The target is a Knr4/Smi1-like domain-containing protein from Micromonosporaceae, possibly just one domain of it, and the binder is a 113-residue nanobody.

Target sequence: MSAIYREQEPPAPSDRLDLLERRLGRPLPADYRRYLTESDGGWLADNTGAVKNIFGVGDVPDSASLWEVLDVYRHRVPAWLLPVADDEYGNLICLSLRDTDLGTVWFWDHEEEAGDGAPAEDNIAVRAGSWEQFLETLRPVDR

Starting nanobody: QVQLVESGGGLVQPGRSLRLSCAASGYSRVISDMAWYRQAPGKQRELVASIFSGGGTFYADSVKGRFTISRDNGKNTVYLQMNSLKPEDTAVYYCNVISPNYWGQGTQVTVSS

Structure prediction before any mutation:
Amino acid sequence: MSAIYREQEPPAPSDRLDLLERRLGRPLPADYRRYLTESDGGWLADNTGAVKNIFGVGDVPDSASLWEVLDVYRHRVPAWLLPVADDEYGNLICLSLRDTDLGTVWFWDHEEEAGDGAPAEDNIAVRAGSWEQFLETLRPVDR
Amino acid sequence: QVQLVESGGGLVQPGRSLRLSCAASGYSRVISDMAWYRQAPGKQRELVASIFSGGGTFYADSVKGRFTISRDNGKNTVYLQMNSLKPEDTAVYYCNVISPNYWGQGTQVTVSS
């Protein structure tokens, strides 16, 4: 199942996926890695999740770059969450990197961040059991 | 527009050292993630070393223990210290900013007696 894009990116280069895993110190969830080998993210059409961008690891605009997002949020998001998409309101869709629930999809609520900007766990919630399941929840909407 | 300029290449004898530099210009912020690649004649370009924004590094097995990647805080410059050079290290060495994806034009390293 693929997302419905306004602007879809070509496949992620394998060397960039490898570099990301090296930066993270662990493998990506398999369904997410496979997804990027087919499309390096992109800008989504309006959908029921209000998801705006799926971030890419290759030759993508800065605003849609996973590398840029990692730097921006490095001290604001718990270290075990990988931000992989954003929504229209500045919230993040993240994947768990923990061994116990690797690849589960979490919602990170921007409006409920700690006042000092430190990472917290009271503004996150499970959103889906896997990347593939998450994508299946996104349906087209009228604007 | 970002420009990457590699320097420090040359011809050296086996066992010697070289230090490569990669200077980025035209970029208004500190570049976070950088890598060195190399390409020998007739071979695919291969990753040599990378340095990430948190300070983490990675080295290809063929250079681990001999090469060191480092950066100069505040100058957007990354270095590759290459010790105990071998003939198989002969290649054009390219600097890469990982995101945005920019490449330098390369600097030749030749290790020969």

The site spans the target's helical residues Asp15, Arg16, Leu19, Arg22, Arg23, Trp67, Glu68 and Asp71, and its loop residues Gly58, Asp59, Val60, Asp62, Ser65 and Arg74. Numbering is sequential along each chain, not by an antibody scheme. All structures and binding effects here come from computation, not measurement.

What happens when the nanobody's CDR2 serine 53 is changed to arginine? The variant scores far below the starting design. Ser53 hydrogen-bonds to the target's Arg23 and Asp71 and, through a backbone bond, to Arg74, whereas the variant has no reliable pose. A long cation probably fits poorly between two arginines.

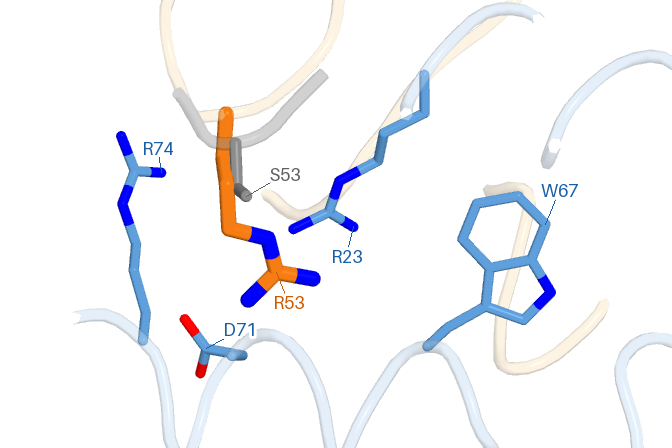
Serine 53 to arginine near Arg23, Asp71 and Arg74, with the old side chain gray, the new one orange and target residues blue. Throughout, dashed lines are the polar contacts of just the one model drawn; the text follows the consensus of the predictions, so the two can differ.

How does CDR2 fare with phenylalanine 52 to asparagine plus serine 53 to asparagine? This pair also scores far below the start. Phe52 packs against the target's Leu19, Arg22 and Arg23, and the variant cannot be placed with confidence. Losing that ring or disturbing Ser53's bonds could each be responsible.

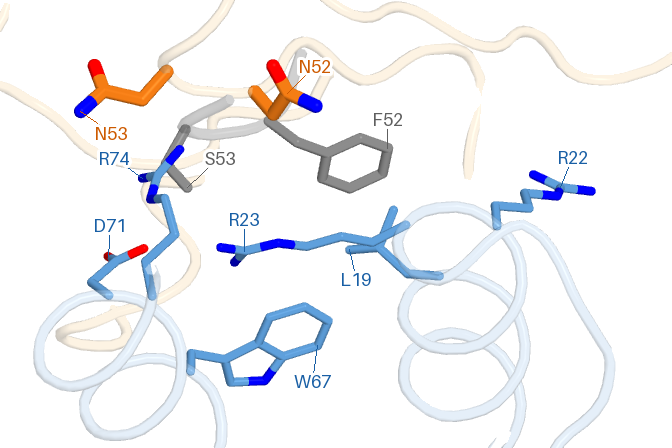
Phenylalanine 52 and serine 53 to asparagine, near Leu19, Arg22, Arg23 and Asp71.

What about serine 53 to histidine with serine 99 to glutamine, in CDR3? The result scores below the start. His53 bonds to and rests against the target's Arg74 but loses Arg23 and Asp71. Gln99 trades a hydrogen bond to Ser65 for bonds to Asp62 and the Val60 backbone, staying against Trp67. The losses at 53 may outweigh these gains, though neither mutation is isolated.

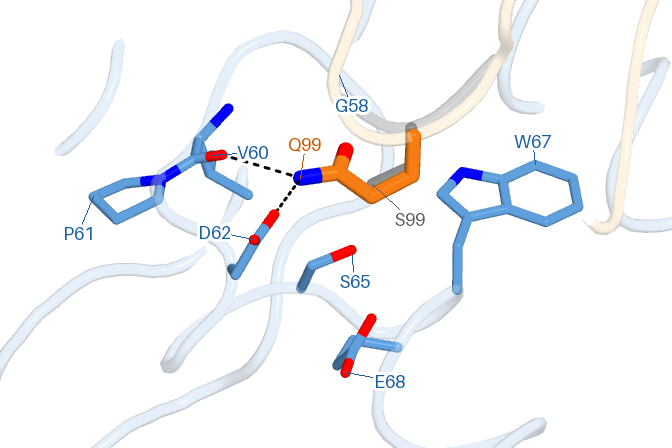
Serine 99 to glutamine, near Val60, Asp62, Ser65 and Trp67.

Does arginine 29 to histidine, in CDR1, make a difference? It scores about level with the start, which remains the running best. Arg29 only grazes the target's Glu68 here, and His29 makes no lasting contact, so little seems to be at stake.

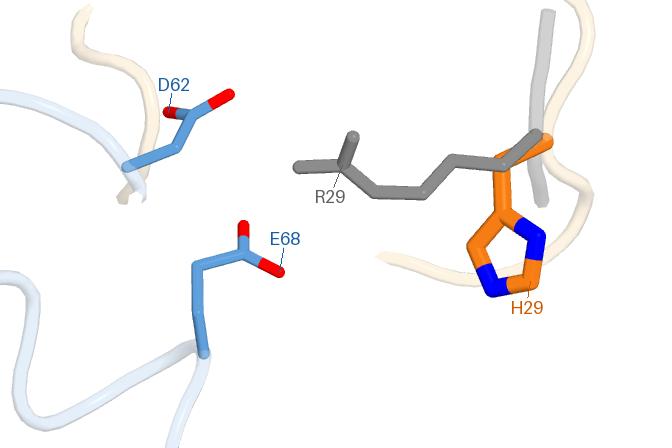
Arginine 29 to histidine, near Asp62 and Glu68.

And aspartate 33 to serine, also in CDR1? This falls far below the running best. Asp33 forms a salt bridge with the target's Arg23 and packs on Trp67, while the serine variant finds no dependable pose. The bridge appears to be worth more than any repulsion from the target's nearby Asp71.

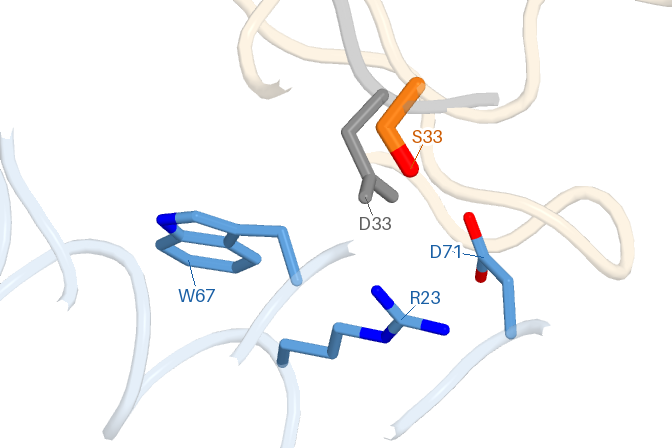
Aspartate 33 to serine, near Arg23, Trp67 and Asp71.

What does serine 99 to histidine do? It scores above the running best and replaces it. His99 keeps serine's contacts with the target's Ser65 and Trp67, adds a hydrogen bond to Asp62, and packs on Ser65 and Glu68. A polar ring plausibly suits this acidic patch by bonding and packing at once, even though the binder's Asn101 loses its bond to Arg16.

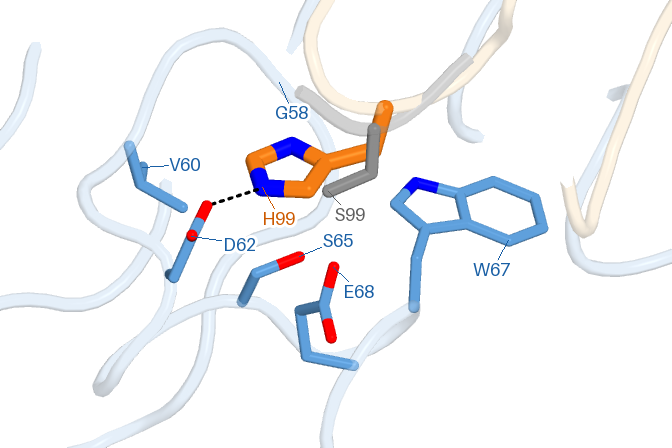
Serine 99 to histidine, near Asp62, Ser65, Trp67 and Glu68.

With His99 in place, how do glycine 54 to asparagine and phenylalanine 58 to tyrosine fare in CDR2? Together they score above the running best, and both are carried forward. Tyr58 still packs on the target's Arg22 and adds a hydrogen bond to it. Asn54 only brushes Arg23 and Arg74, much as glycine brushed Arg74. Elsewhere, the binder's Arg29 loses a salt bridge to Asp62, and Ser32 a bond to Asp71. The tyrosine hydroxyl may help, but the credit belongs to the pair.

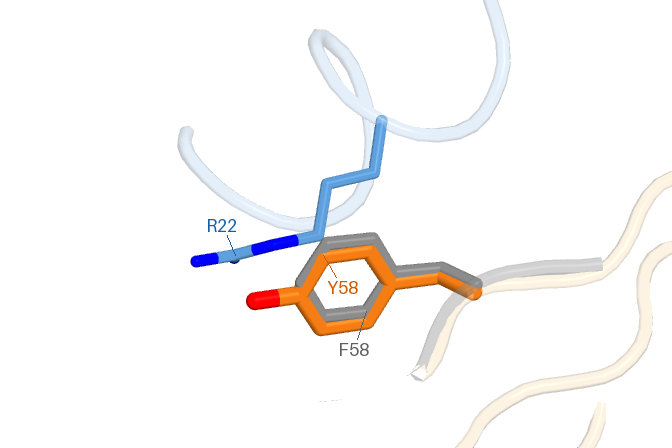
Phenylalanine 58 to tyrosine, beside Arg22.

What follows from histidine 99 to glutamine with asparagine 101 to histidine, both in CDR3? The design scores far below the running best. Gln99 bonds to the target's Val60, Asp62 and Ser65 but gives up packing on Glu68. His101 bonds to and packs on Arg16, which asparagine barely reached, while the binder's Asn96 and Ile98 lose their bond and packing there, respectively. His101 may be displacing better partners, although either mutation could contribute.

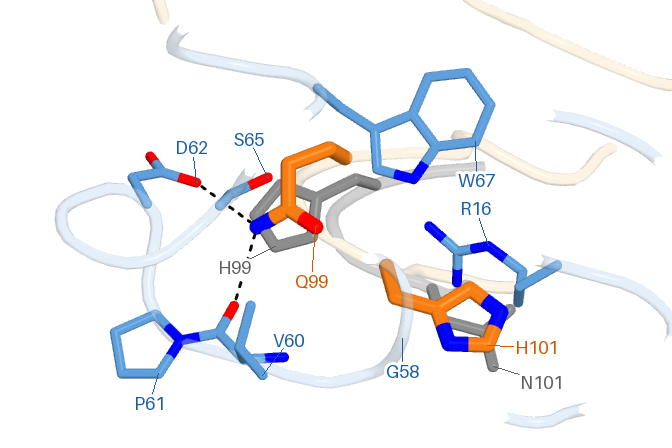
Histidine 99 to glutamine and asparagine 101 to histidine, near Arg16, Asp62, Ser65 and Trp67.

How about tyrosine 58 to arginine with asparagine 96 to valine, in CDR3? This trial lands far below the running best. The original residues hydrogen-bond to the target's Arg22 and Arg16, respectively, and the variant has no trustworthy pose. Arg58 would bring like charges together, and valine's side chain cannot hydrogen-bond, so both are suspects.

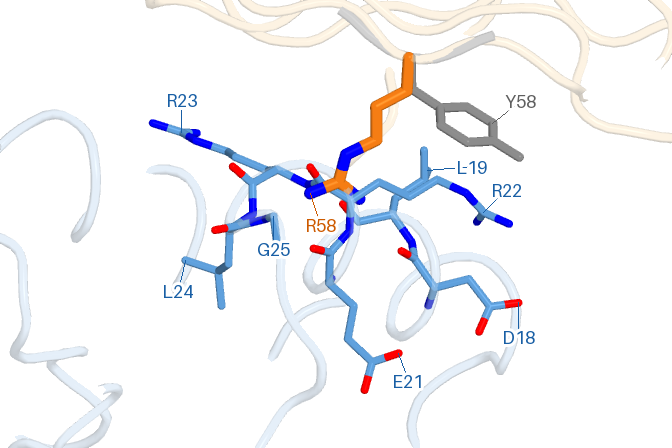
Tyrosine 58 to arginine, laid onto the earlier design's pose near Leu19, Arg22 and Arg23.

What comes of arginine 29 to lysine? It scores about the same as the running best and is not kept. In this design Arg29 forms salt bridges with the target's Glu68 and Asp71, and lysine keeps only the first. As with histidine, the position seems tolerant.

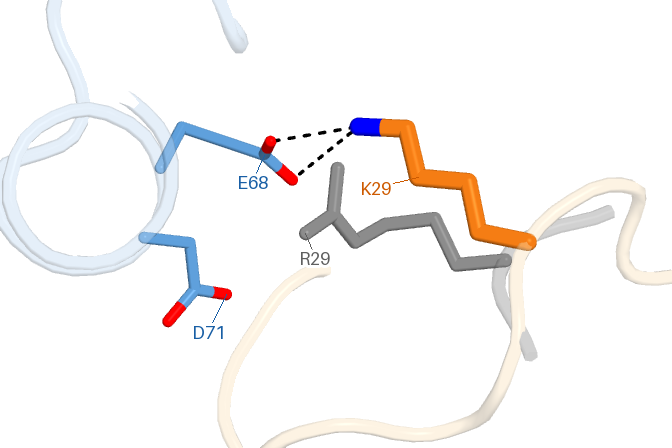
Arginine 29 to lysine, near Glu68 and Asp71.

Where do phenylalanine 52 to tryptophan and CDR3 isoleucine 98 to valine leave the design? It scores below the running best. Trp52 covers the same target residues as phenylalanine. Val98 keeps the backbone bond to Arg16 and the packing on Leu19 and Trp67, but no longer packs on Arg16. The binder's Tyr37 switches from Asp15 to Arg16, Asp33 leaves Trp67, and Tyr58 loses its bond to Arg22. A larger ring and a shorter chain may together shift the fit.

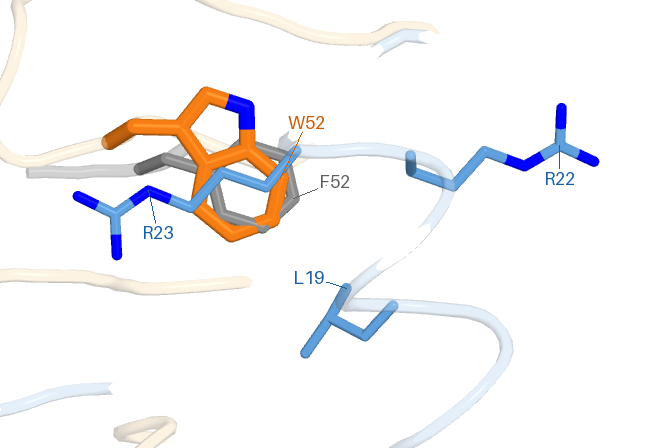
Phenylalanine 52 to tryptophan, near Leu19, Arg22 and Arg23.

What if arginine 29 to lysine comes with valine 97 to leucine, in CDR3? The combination scores above the running best and takes its place. Lys29 keeps both salt bridges, and Leu97, like valine, hardly touches the target's Arg16. The binder's Tyr37 gains a bond to Arg16 as Ile98 stops packing on it. Since lysine alone changes little, Leu97 probably contributes, perhaps by repositioning the loop; its own contacts do not explain the gain.

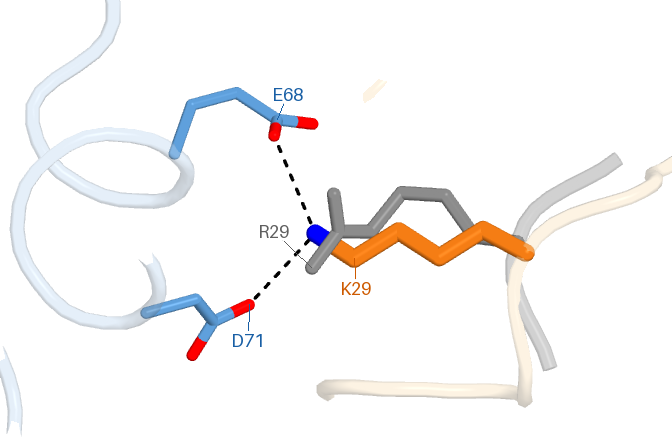
Arginine 29 to lysine, with Glu68 and Asp71.

How do aspartate 33 to phenylalanine and asparagine 96 to aspartate perform? They score far below the running best. Asp33's salt bridge to the target's Arg23 and Asn96's bond to Arg16 give way to an uncertain pose. Asp96 could in principle pair with Arg16, but losing Asp33, already costly alone, may mask any benefit.

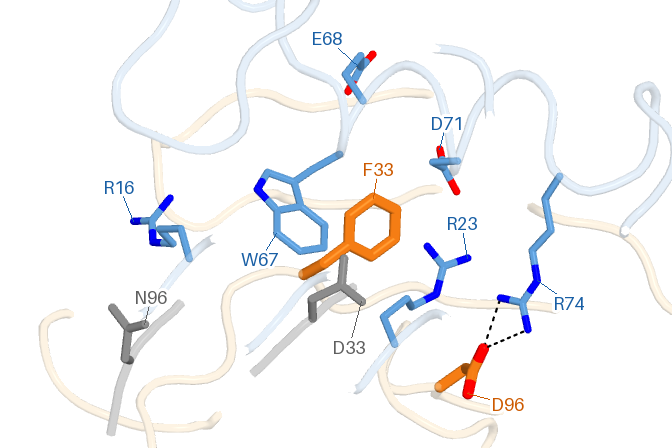
Aspartate 33 to phenylalanine and asparagine 96 to aspartate, near Arg16, Arg23 and Trp67.

What is the effect of serine 53 to tyrosine with isoleucine 98 to tryptophan? The variant scores far below the running best. No convincing pose replaces Ser53's three bonds or Ile98's seat against the target's Leu19 and Trp67. Either large ring might crowd its site.

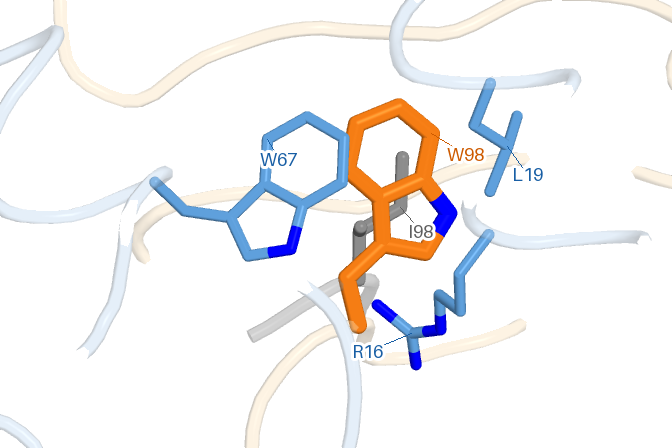
Isoleucine 98 to tryptophan, near Arg16, Leu19 and Trp67.

And asparagine 96 to tryptophan on its own? It scores below the running best. Trp96 packs on the target's Arg16 and Leu19, and the binder's Asn101 now packs on Asp59, but Arg16 loses its hydrogen bonds from position 96, Tyr37 and the Ile98 backbone. Extra packing apparently cannot repay that polar network.

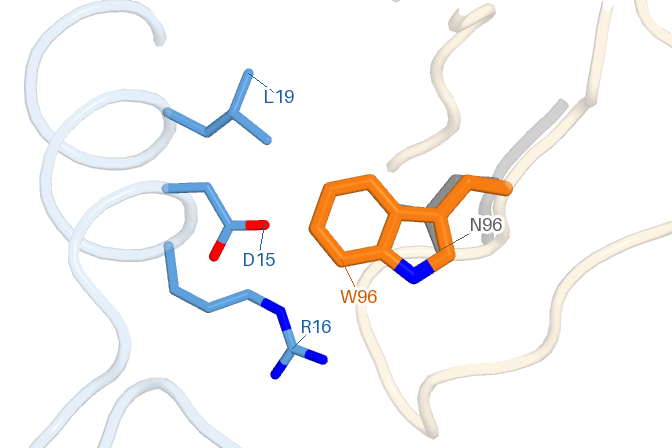
Asparagine 96 to tryptophan, near Asp15, Arg16 and Leu19.

The overall best design carries Lys29, Asn54, Tyr58, Leu97 and His99. It scores far above the start, with a confidently predicted interface.

Final nanobody: QVQLVESGGGLVQPGRSLRLSCAASGYSKVISDMAWYRQAPGKQRELVASIFSNGGTYYADSVKGRFTISRDNGKNTVYLQMNSLKPEDTAVYYCNLIHPNYWGQGTQVTVSS

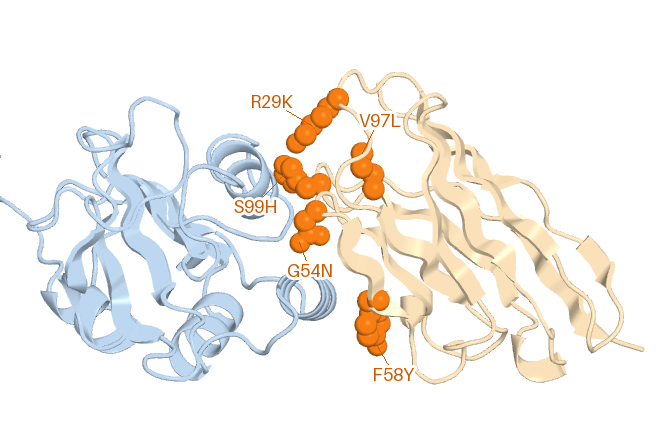
The final complex, with the target pale blue, the binder pale orange and side chains that differ from the start as orange spheres.

The predictions favor a binder that meets this target's arginines with acidic, polar and aromatic groups. Asp33 pairs with Arg23, and small Ser53 links Arg23, Asp71 and Arg74. Phe52 and Tyr58 lie against Arg22, though the tyrosine's hydrogen bond is absent from the final model. Tyr37, Asn96, Asn101 and the Ile98 backbone bond to Arg16, while the aliphatic Leu47 and Ile98 cover Leu19, with Ile98 also reaching Trp67.

On the target's acidic side, the predictions favor His99 against Asp62, Ser65, Trp67 and Glu68. Binder position 29 accepts lysine or arginine near Glu68 and Asp71, and Leu97 seems to help indirectly. They disfavor removing the charge at 33, enlarging 53, or trading the hydrogen bond at 96 for bulk. Changes at 52 and 98, and arginine at 58, also look unpromising, though these appear only alongside other mutations.